A nanobody against CheW, replacement by replacement

The starting design is a nanobody modelled against the purine-binding chemotaxis protein CheW from Sphaerotilus, with all three of its CDR loops reaching the target. The structures and binding outcomes described here are all predictions, with no experimental affinity data behind them.

Target sequence: MPDPAHQYLRFALGLGRYTVDLARVKEILEIGPLTPVPMMPSFVRGVMNLRGAVVPVIDLGDRLGLGVASIGRRSCIVMVDLAVQTRDELPPMGVLVDAVDEVVDARAADHEPVPPLGTEVDPRYLRSLVRVRGVATPELDLPAVLDPAALAHAMVASTCRR

Starting nanobody: QVQLQESGGGSVQAGGSLRLSCVASGSISSLSALDWYRQAPGKQRELVAGINRQGRIEYGDFVKGRFTISRDNAKNTVYLQMDSLKPEDTAVYYCAAEQLVSPVVFESYWGHGTQVTVSS

The predicted pose of the binder on its target:
Amino acid sequence: MPDPAHQYLRFALGLGRYTVDLARVKEILEIGPLTPVPMMPSFVRGVMNLRGAVVPVIDLGDRLGLGVASIGRRSCIVMVDLAVQTRDELPPMGVLVDAVDEVVDARAADHEPVPPLGTEVDPRYLRSLVRVRGVATPELDLPAVLDPAALAHAMVASTCRR
Amino acid sequence: QVQLQESGGGSVQAGGSLRLSCVASGSISSLSALDWYRQAPGKQRELVAGINRQGRIEYGDFVKGRFTISRDNAKNTVYLQMDSLKPEDTAVYYCAAEQLVSPVVFESYWGHGTQVTVSS
């Protein structure tokens, strides 16, 4: 039985390129006006109304320590679904990215382990490196990045600093 | 299934002006971005200016206020007004468009290009 290719969404955060498992992507939306939420860390970029629900929008690059995104002509919101949410009355989440490039196919042989050093993003937020046309491209571990408990801890650390 | 047709290229003397137009046609549902790129001989293709459906504009660093992009959404047309042209602006100028064709897939489209030649 041949190894089937898995699909990944490739996108831009600043000057870097990243991927996520396409199975976690619900839809891509053009970015419209966001309502700021006072007293929140910078990576909570705001909220939007999506079909009657209030949806938080996370500045993904800022959450990962890459800097606050500048919204440009190719910026968009990637709606994501985090698997197995046992407390789940929470709305779906949107992540702000600087551009979406493509959907890529990758087989098991196209994956490399995350090196212990040399990644711009903390390795705990990465699942693997996916080789896309010869270029090792980080695959984000969205549950690790967007887990509500992890986000709550980041909020406490951010607000405690003066 | 999107066709892009550039027009307005040609030859001018340094310091002159040109206005490029690009009309998108075909299976258009919603074009997200309409951009101008250029490529000079021996160089990589580079962004000149881009504008999205909401009117957000980006210019290449070399533009320095000499070019102005605008968009007519009703006509699916993008314009590039190029003033104070320099010989180094000589290139083939390409129109490019992007459209979301499924919930998670963008497709990009390119025109055939129009030559701009600036003589010193």
């Amino acid at each position: 039985m041949p190894d089937p290719a898995h699909q990944y969404l490739r996108f831009a955060l600043g000057l870097g390129r990243y991927t996520v498992d396409l199975a976690r992507v619900k839809e891509i939306l053009e970015i419209g006006p966001l309502t700021p939420v006072p007293m929140m860390p910078s990576f909570v970029r705001g909220v939007m109304n999506l079909r009657g629900a209030v949806v938080p929008v996370i500045d993904l690059g800022d959450r990962l320590g890459l800097g606050v995104a500048s919204i440009g002509r190719r910026s968009c919101i990637v709606m994501v679904d985090l698997a197995v949410q046992t407390r789940d009355e929470l709305p779906p989440m949107g992540v702000l990215v600087d551009a979406v490039d493509e959907v890529v196919d990758a087989r098991a042989a196209d994956h490399e382990p995350v090196p212990p050093l040399g990644t711009e993003v903390d390795p705990r937020y990465l699942r693997s490196l996916v080789r896309v046309r010869g270029v090792a491209t980080p695959e984000l571990d969205l549950p690790a990045v967007l887990d509500p408990a992890a986000l709550a801890h980041a909020m406490v650390a951010s607000t405690c600093r003066r | 299934q999107v066709q892009l047709q550039e027009s307005g290229g040609g030859s001018v003397q340094a310091g002159g002006s040109l206005r490029l137009s690009c009309v998108a046609s075909g299976s258009i549902s919603s074009l997200s971005a309409l951009d101008w790129y250029r490529q000079a001989p021996g160089k990589q293709r580079e962004l000149v200016a881009g504008i999205n459906r909401q009117g957000r504009i980006e210019y290449g660093d070399f533009v320095k206020g000499r070019f102005t992009i605008s968009r007519d959404n009703a006509k699916n047309t993008v314009y590039l007004q190029m003033d104070s042209l320099k010989p180094e602006d000589t290139a083939v100028y390409y129109c490019a468009a992007e459209q979301l064709v499924s919930p998670v897939v963008f497709e990009s489209y390119w025109g055939h290009g129009t030559q701009v030649t600036v003589s010193s």

Numbering runs sequentially along each chain, without an antibody scheme. The binder's Asp35 and Glu58 form salt bridges with target Arg73, while its Leu47, Asn52 and Arg56 lie against that residue. Binder Glu98 pairs with target Arg74, and binder Arg53 with target Glu30. In CDR3, Pro103 makes a backbone-to-backbone hydrogen bond with target Ile28, and Val104 and Phe106 cover nonpolar side chains. Each mutant is compared with the parent sequence, the best design up to that point.

Phe106→Arg brings a large predicted loss. The CDR3 phenylalanine rests against target Ile28 and Val100, whereas the mutant cannot be placed on the target with confidence. A charged side chain is probably a poor partner for these hydrocarbon groups.

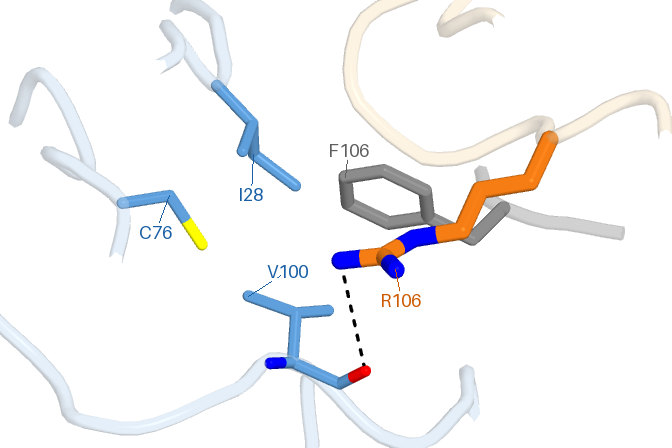
Phe106→Arg near target Ile28, Cys76 and Val100, with the old side chain gray, the new one orange and target residues blue. In every panel, a dashed line is a polar contact in that particular model; the text follows the consensus of the predictions, so the two can differ.

With Phe106→Leu, computed binding goes down. Leucine keeps the position nonpolar but only grazes target Val100 and Asp101, and binder Pro103 loses its backbone bond to target Ile28. In this setting, the smaller side chain seems to support CDR3 less well.

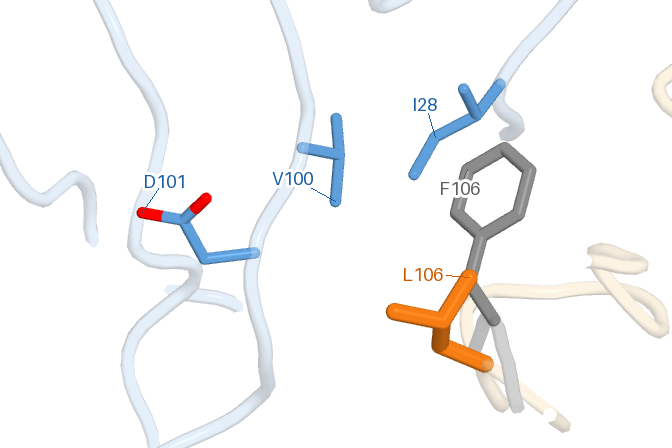
Phe106→Leu with target Ile28, Val100 and Asp101.

Leu100→Gln is expected to enhance affinity. This CDR3 leucine hardly reaches target Ile28, but glutamine hydrogen-bonds to its backbone, and binder Glu58 gains a contact with target Gly72. An amide can satisfy a backbone polar group as leucine cannot, which plausibly explains the gain. This mutant becomes the parent sequence.

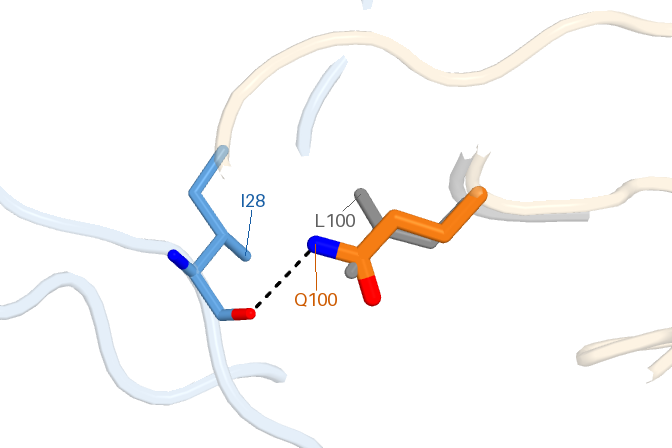
Leu100→Gln beside target Ile28.

Glu98→Gln leaves computed binding about level. The CDR3 residue gives up its salt bridge with target Arg74 and bonds to the backbone of target Val100 instead. One polar contact apparently compensates for the other, and the parent sequence keeps glutamate.

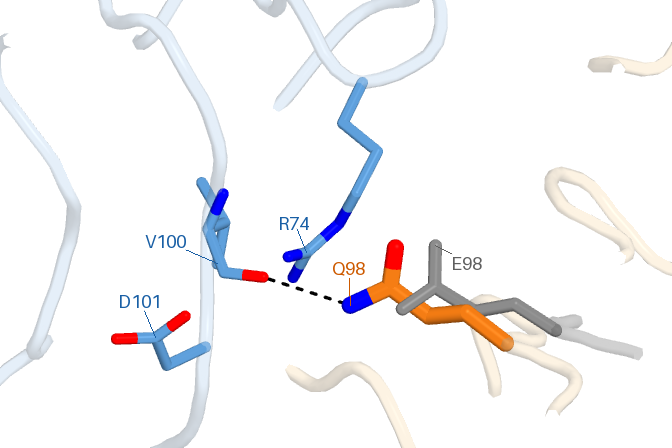
Glu98→Gln with target Arg74, Val100 and Asp101.

Ser32→Arg + Gly50→Arg comes out far behind in the prediction. In the parent sequence, Ser32 of CDR1 brushes target Glu30 and Gly50 of CDR2 brushes target Arg73; the mutant has no reliable binding pose. Arginine at 50 could crowd and repel Arg73, but this pair alone cannot assign the blame.

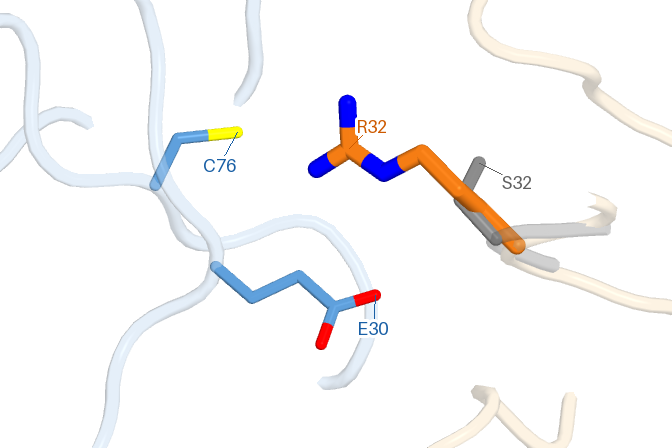
Ser32→Arg near target Glu30 and Cys76, with the mutant laid onto the earlier design's pose.

After Val104→Leu, the modelled interaction gets weaker. Valine in CDR3 sits against target Leu22, and leucine extends the contact to Val25, Glu27 and Ile28. Meanwhile, binder Gln54 loses its hydrogen bond to the backbone of target Ile31. The extra bulk may shift the binder slightly, so touching more residues need not mean fitting better.

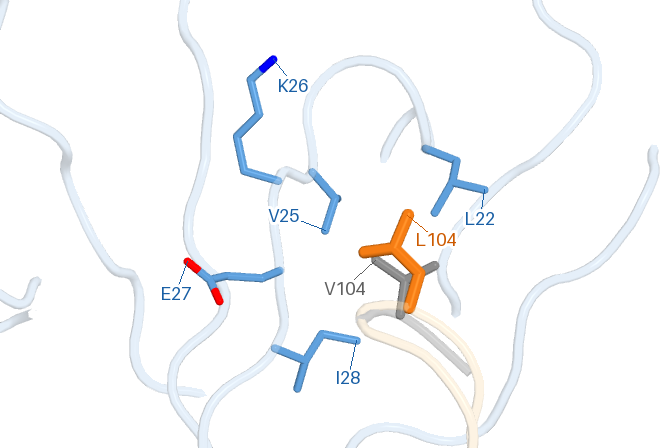
Val104→Leu among target Leu22, Val25, Lys26, Glu27 and Ile28.

Ala33→Val + Phe106→Leu gives a predicted gain. Alanine in CDR1 has no lasting target contact, while valine nestles against target Arg73 and Arg74, whose long side chains offer some nonpolar surface. Leu106 retains phenylalanine's contact with target Val100 but not Ile28. Since Leu106 fell behind in an earlier background, Val33 is the likelier contributor, although it is never tested alone. Both replacements enter the parent sequence.

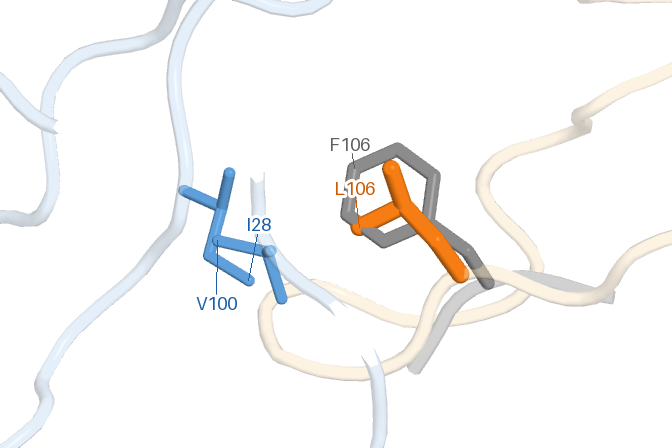
The Phe106→Leu half of the pair, with target Ile28 and Val100.

Pro103→Leu is expected to reduce affinity sharply. Proline lies against target Glu27 and bonds through its backbone to Ile28; leucine touches both, along with Lys26, but loses the bond. Binder Gln100 and Gln54 also lose their backbone bonds, and Arg53 its salt bridge, despite new contacts from binder Leu31 and Gln54 to target Glu30. Proline's rigid ring probably holds CDR3 in a shape on which the wider interface depends.

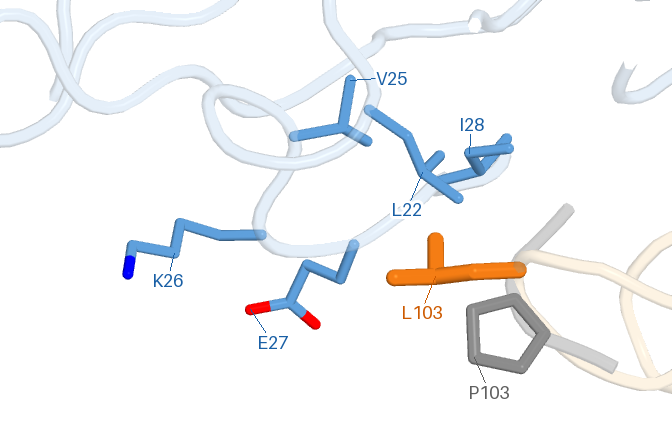
Pro103→Leu with target Leu22, Val25, Lys26, Glu27 and Ile28, the old binder laid onto the new pose.

For Arg56→Pro + Val105→Trp, computed binding goes down steeply. Arg56 in CDR2 spans target Ile71, Gly72 and Arg73, but proline reaches only Ile71. Val105 in CDR3 skims target Ile28 and Val103, while tryptophan finds no stable contact. Binder Gln54 also trades its backbone bond to target Ile31 for other contacts with Glu30 and Ile31. Lost coverage, a constrained CDR2 backbone or the bulky tryptophan could each be responsible.

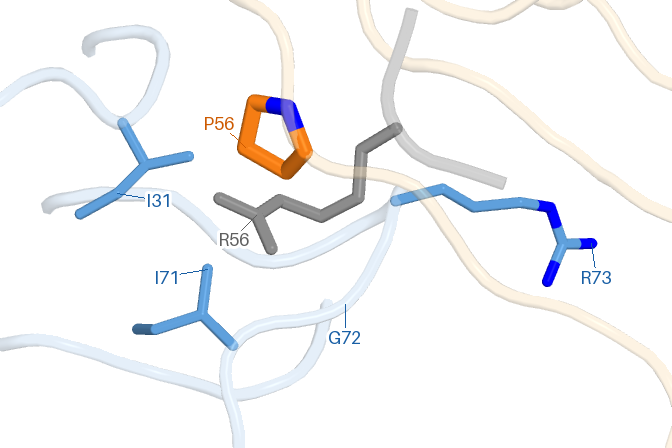
Arg56→Pro with target Ile31, Ile71, Gly72 and Arg73.

With Ser32→Arg on its own, the modelled interaction gets stronger. Serine makes no consistent contact in the current parent sequence, whereas arginine lies along target Glu30 and hydrogen-bonds to the backbone of Arg74 and Ser75. Binder Gln54 also gains a hydrogen bond to Glu30. Arginine's reach and multiple donors appear to suit this gap, which points to Arg50 as the problem in the earlier pair, though the background has changed. Arg32 is carried forward.

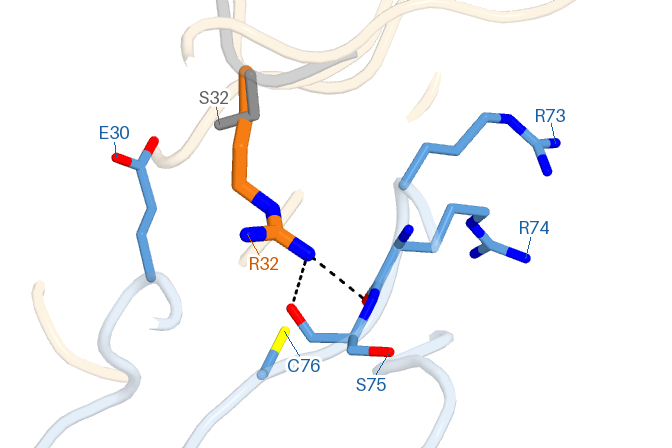
Ser32→Arg with target Glu30, Arg73, Arg74, Ser75 and Cys76.

A large predicted loss follows Gly50→Ser + Glu58→Arg, both in CDR2. Serine adds a hydrogen bond to target Arg73, which glycine only brushes. At 58, however, a salt bridge and backbone bond to Arg73 give way to two positive charges close together. Framework residues Tyr37 and Leu47 lose their Arg73 contacts, and binder Arg32 its bond to target Ser75. Repulsion is the natural suspect, although the serine's effect is not isolated.

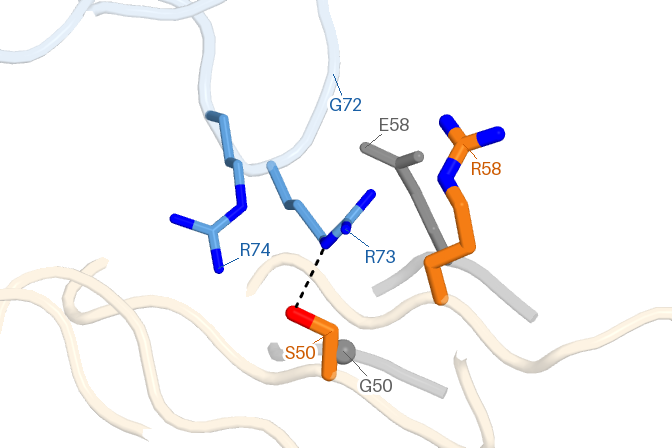
Gly50→Ser + Glu58→Arg with target Gly72, Arg73 and Arg74.

Asn52→Arg comes out behind in the prediction. Both side chains touch target Arg73 from CDR2, but only asparagine bonds to its backbone, and binder Arg56 now loses contact with target Ile71. The short, neutral amide seems better matched to this spot than a long cation.

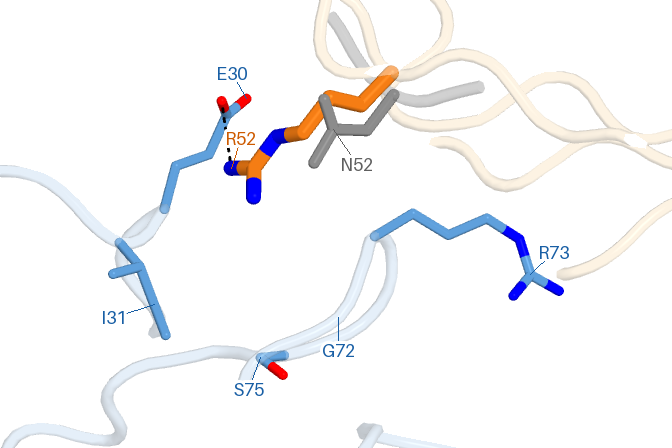
Asn52→Arg with target Glu30, Ile31, Gly72, Arg73 and Ser75.

Predicted affinity hardly moves with Arg56→Tyr. The ring keeps arginine's contacts with target Ile71 and Gly72 and exchanges Arg73 for Ile31. This suggests that covering the surface matters more here than carrying a charge. The parent sequence is unchanged.

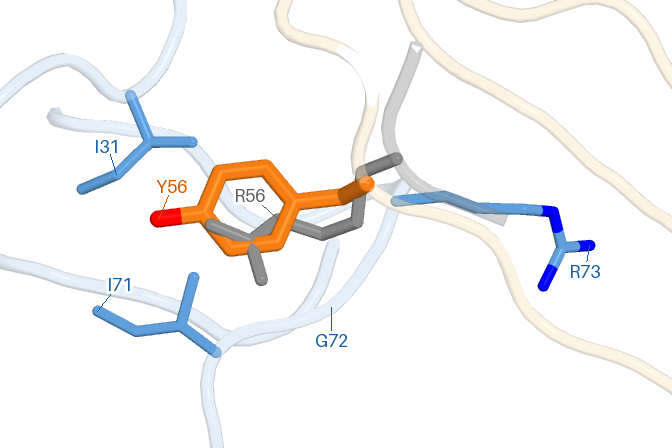
Arg56→Tyr with target Ile31, Ile71, Gly72 and Arg73.

Ile28→Leu, in the binder's CDR1, makes essentially no difference to computed binding. Neither side chain holds a contact with the target. Binder Arg32 loses its bond to target Ser75, apparently at little cost, and isoleucine stays.

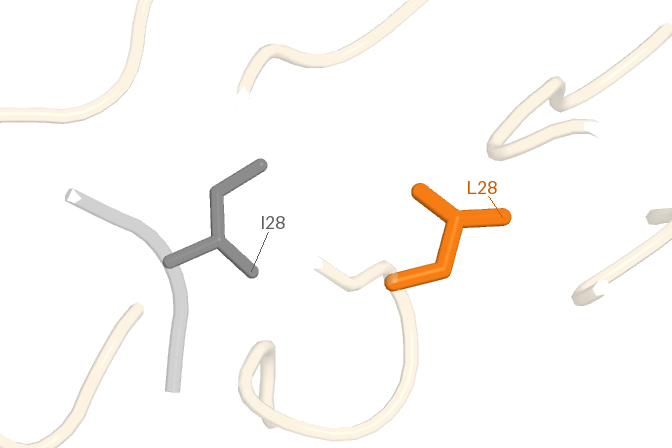
Binder Ile28→Leu, with the old binder laid onto the new pose and no target residue near enough to draw.

Arg56→Lys + Leu106→Lys is expected to reduce affinity. Lys56 keeps target Gly72 and Arg73 but lets go of Ile71. Where Leu106 now rests against target Ile28 and Val100, lysine only skims them and Cys76. Binder Arg32 again loses its Ser75 bond. The result echoes the earlier trouble with a positive charge at 106, but either lysine may contribute.

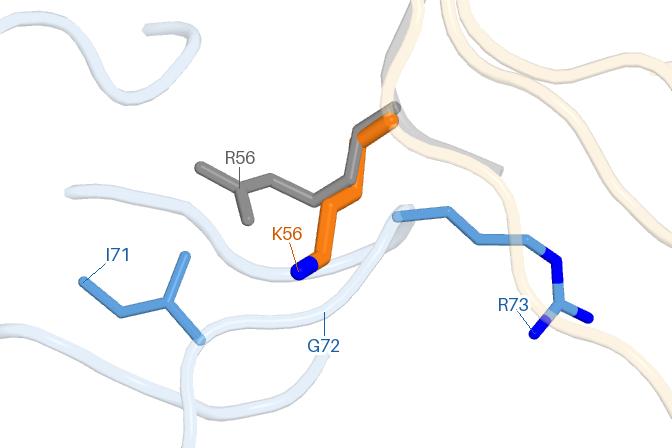
Arg56→Lys with target Ile71, Gly72 and Arg73.

The best design overall carries Ser32→Arg + Ala33→Val + Leu100→Gln + Phe106→Leu. It comes out far ahead of the starting nanobody in the prediction, with a confidently modelled interface.

Final nanobody: QVQLQESGGGSVQAGGSLRLSCVASGSISSLRVLDWYRQAPGKQRELVAGINRQGRIEYGDFVKGRFTISRDNAKNTVYLQMDSLKPEDTAVYYCAAEQQVSPVVLESYWGHGTQVTVSS

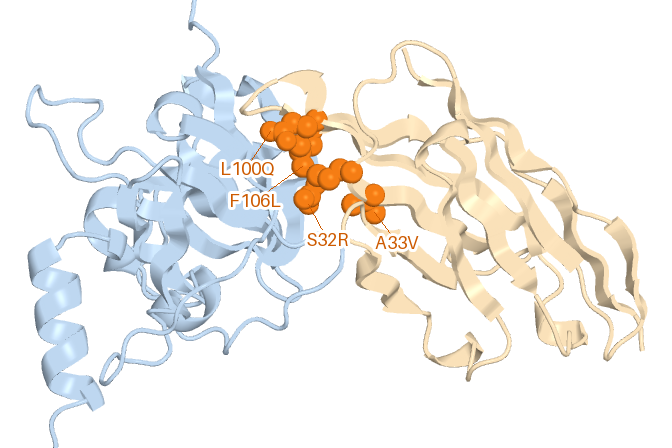
The whole final complex, with the target pale blue, the binder pale orange and the side chains that differ from the start as orange spheres.

The predictions favor a binder that surrounds target Arg73, using acidic side chains at 35 and 58, a short amide at 52, and contacts from Val33, Tyr37 and Leu47. They also favor hydrogen bonds to the target's backbone, from Arg32 to Arg74 and from Gln100 and Pro103 to Ile28. Nonpolar residues complete the CDR3 face: a compact valine at 104 against target Leu22 and Val25, and leucine or phenylalanine at 106 against target Ile28 and Val100. Binder position 56 accepts arginine or tyrosine, and 98 accepts glutamate or glutamine.

The modelled results argue against leucine at 103 or 104 and positive charge at 106. They also discourage adding arginine beside target Arg73, at binder position 52 and probably at 50 and 58 too.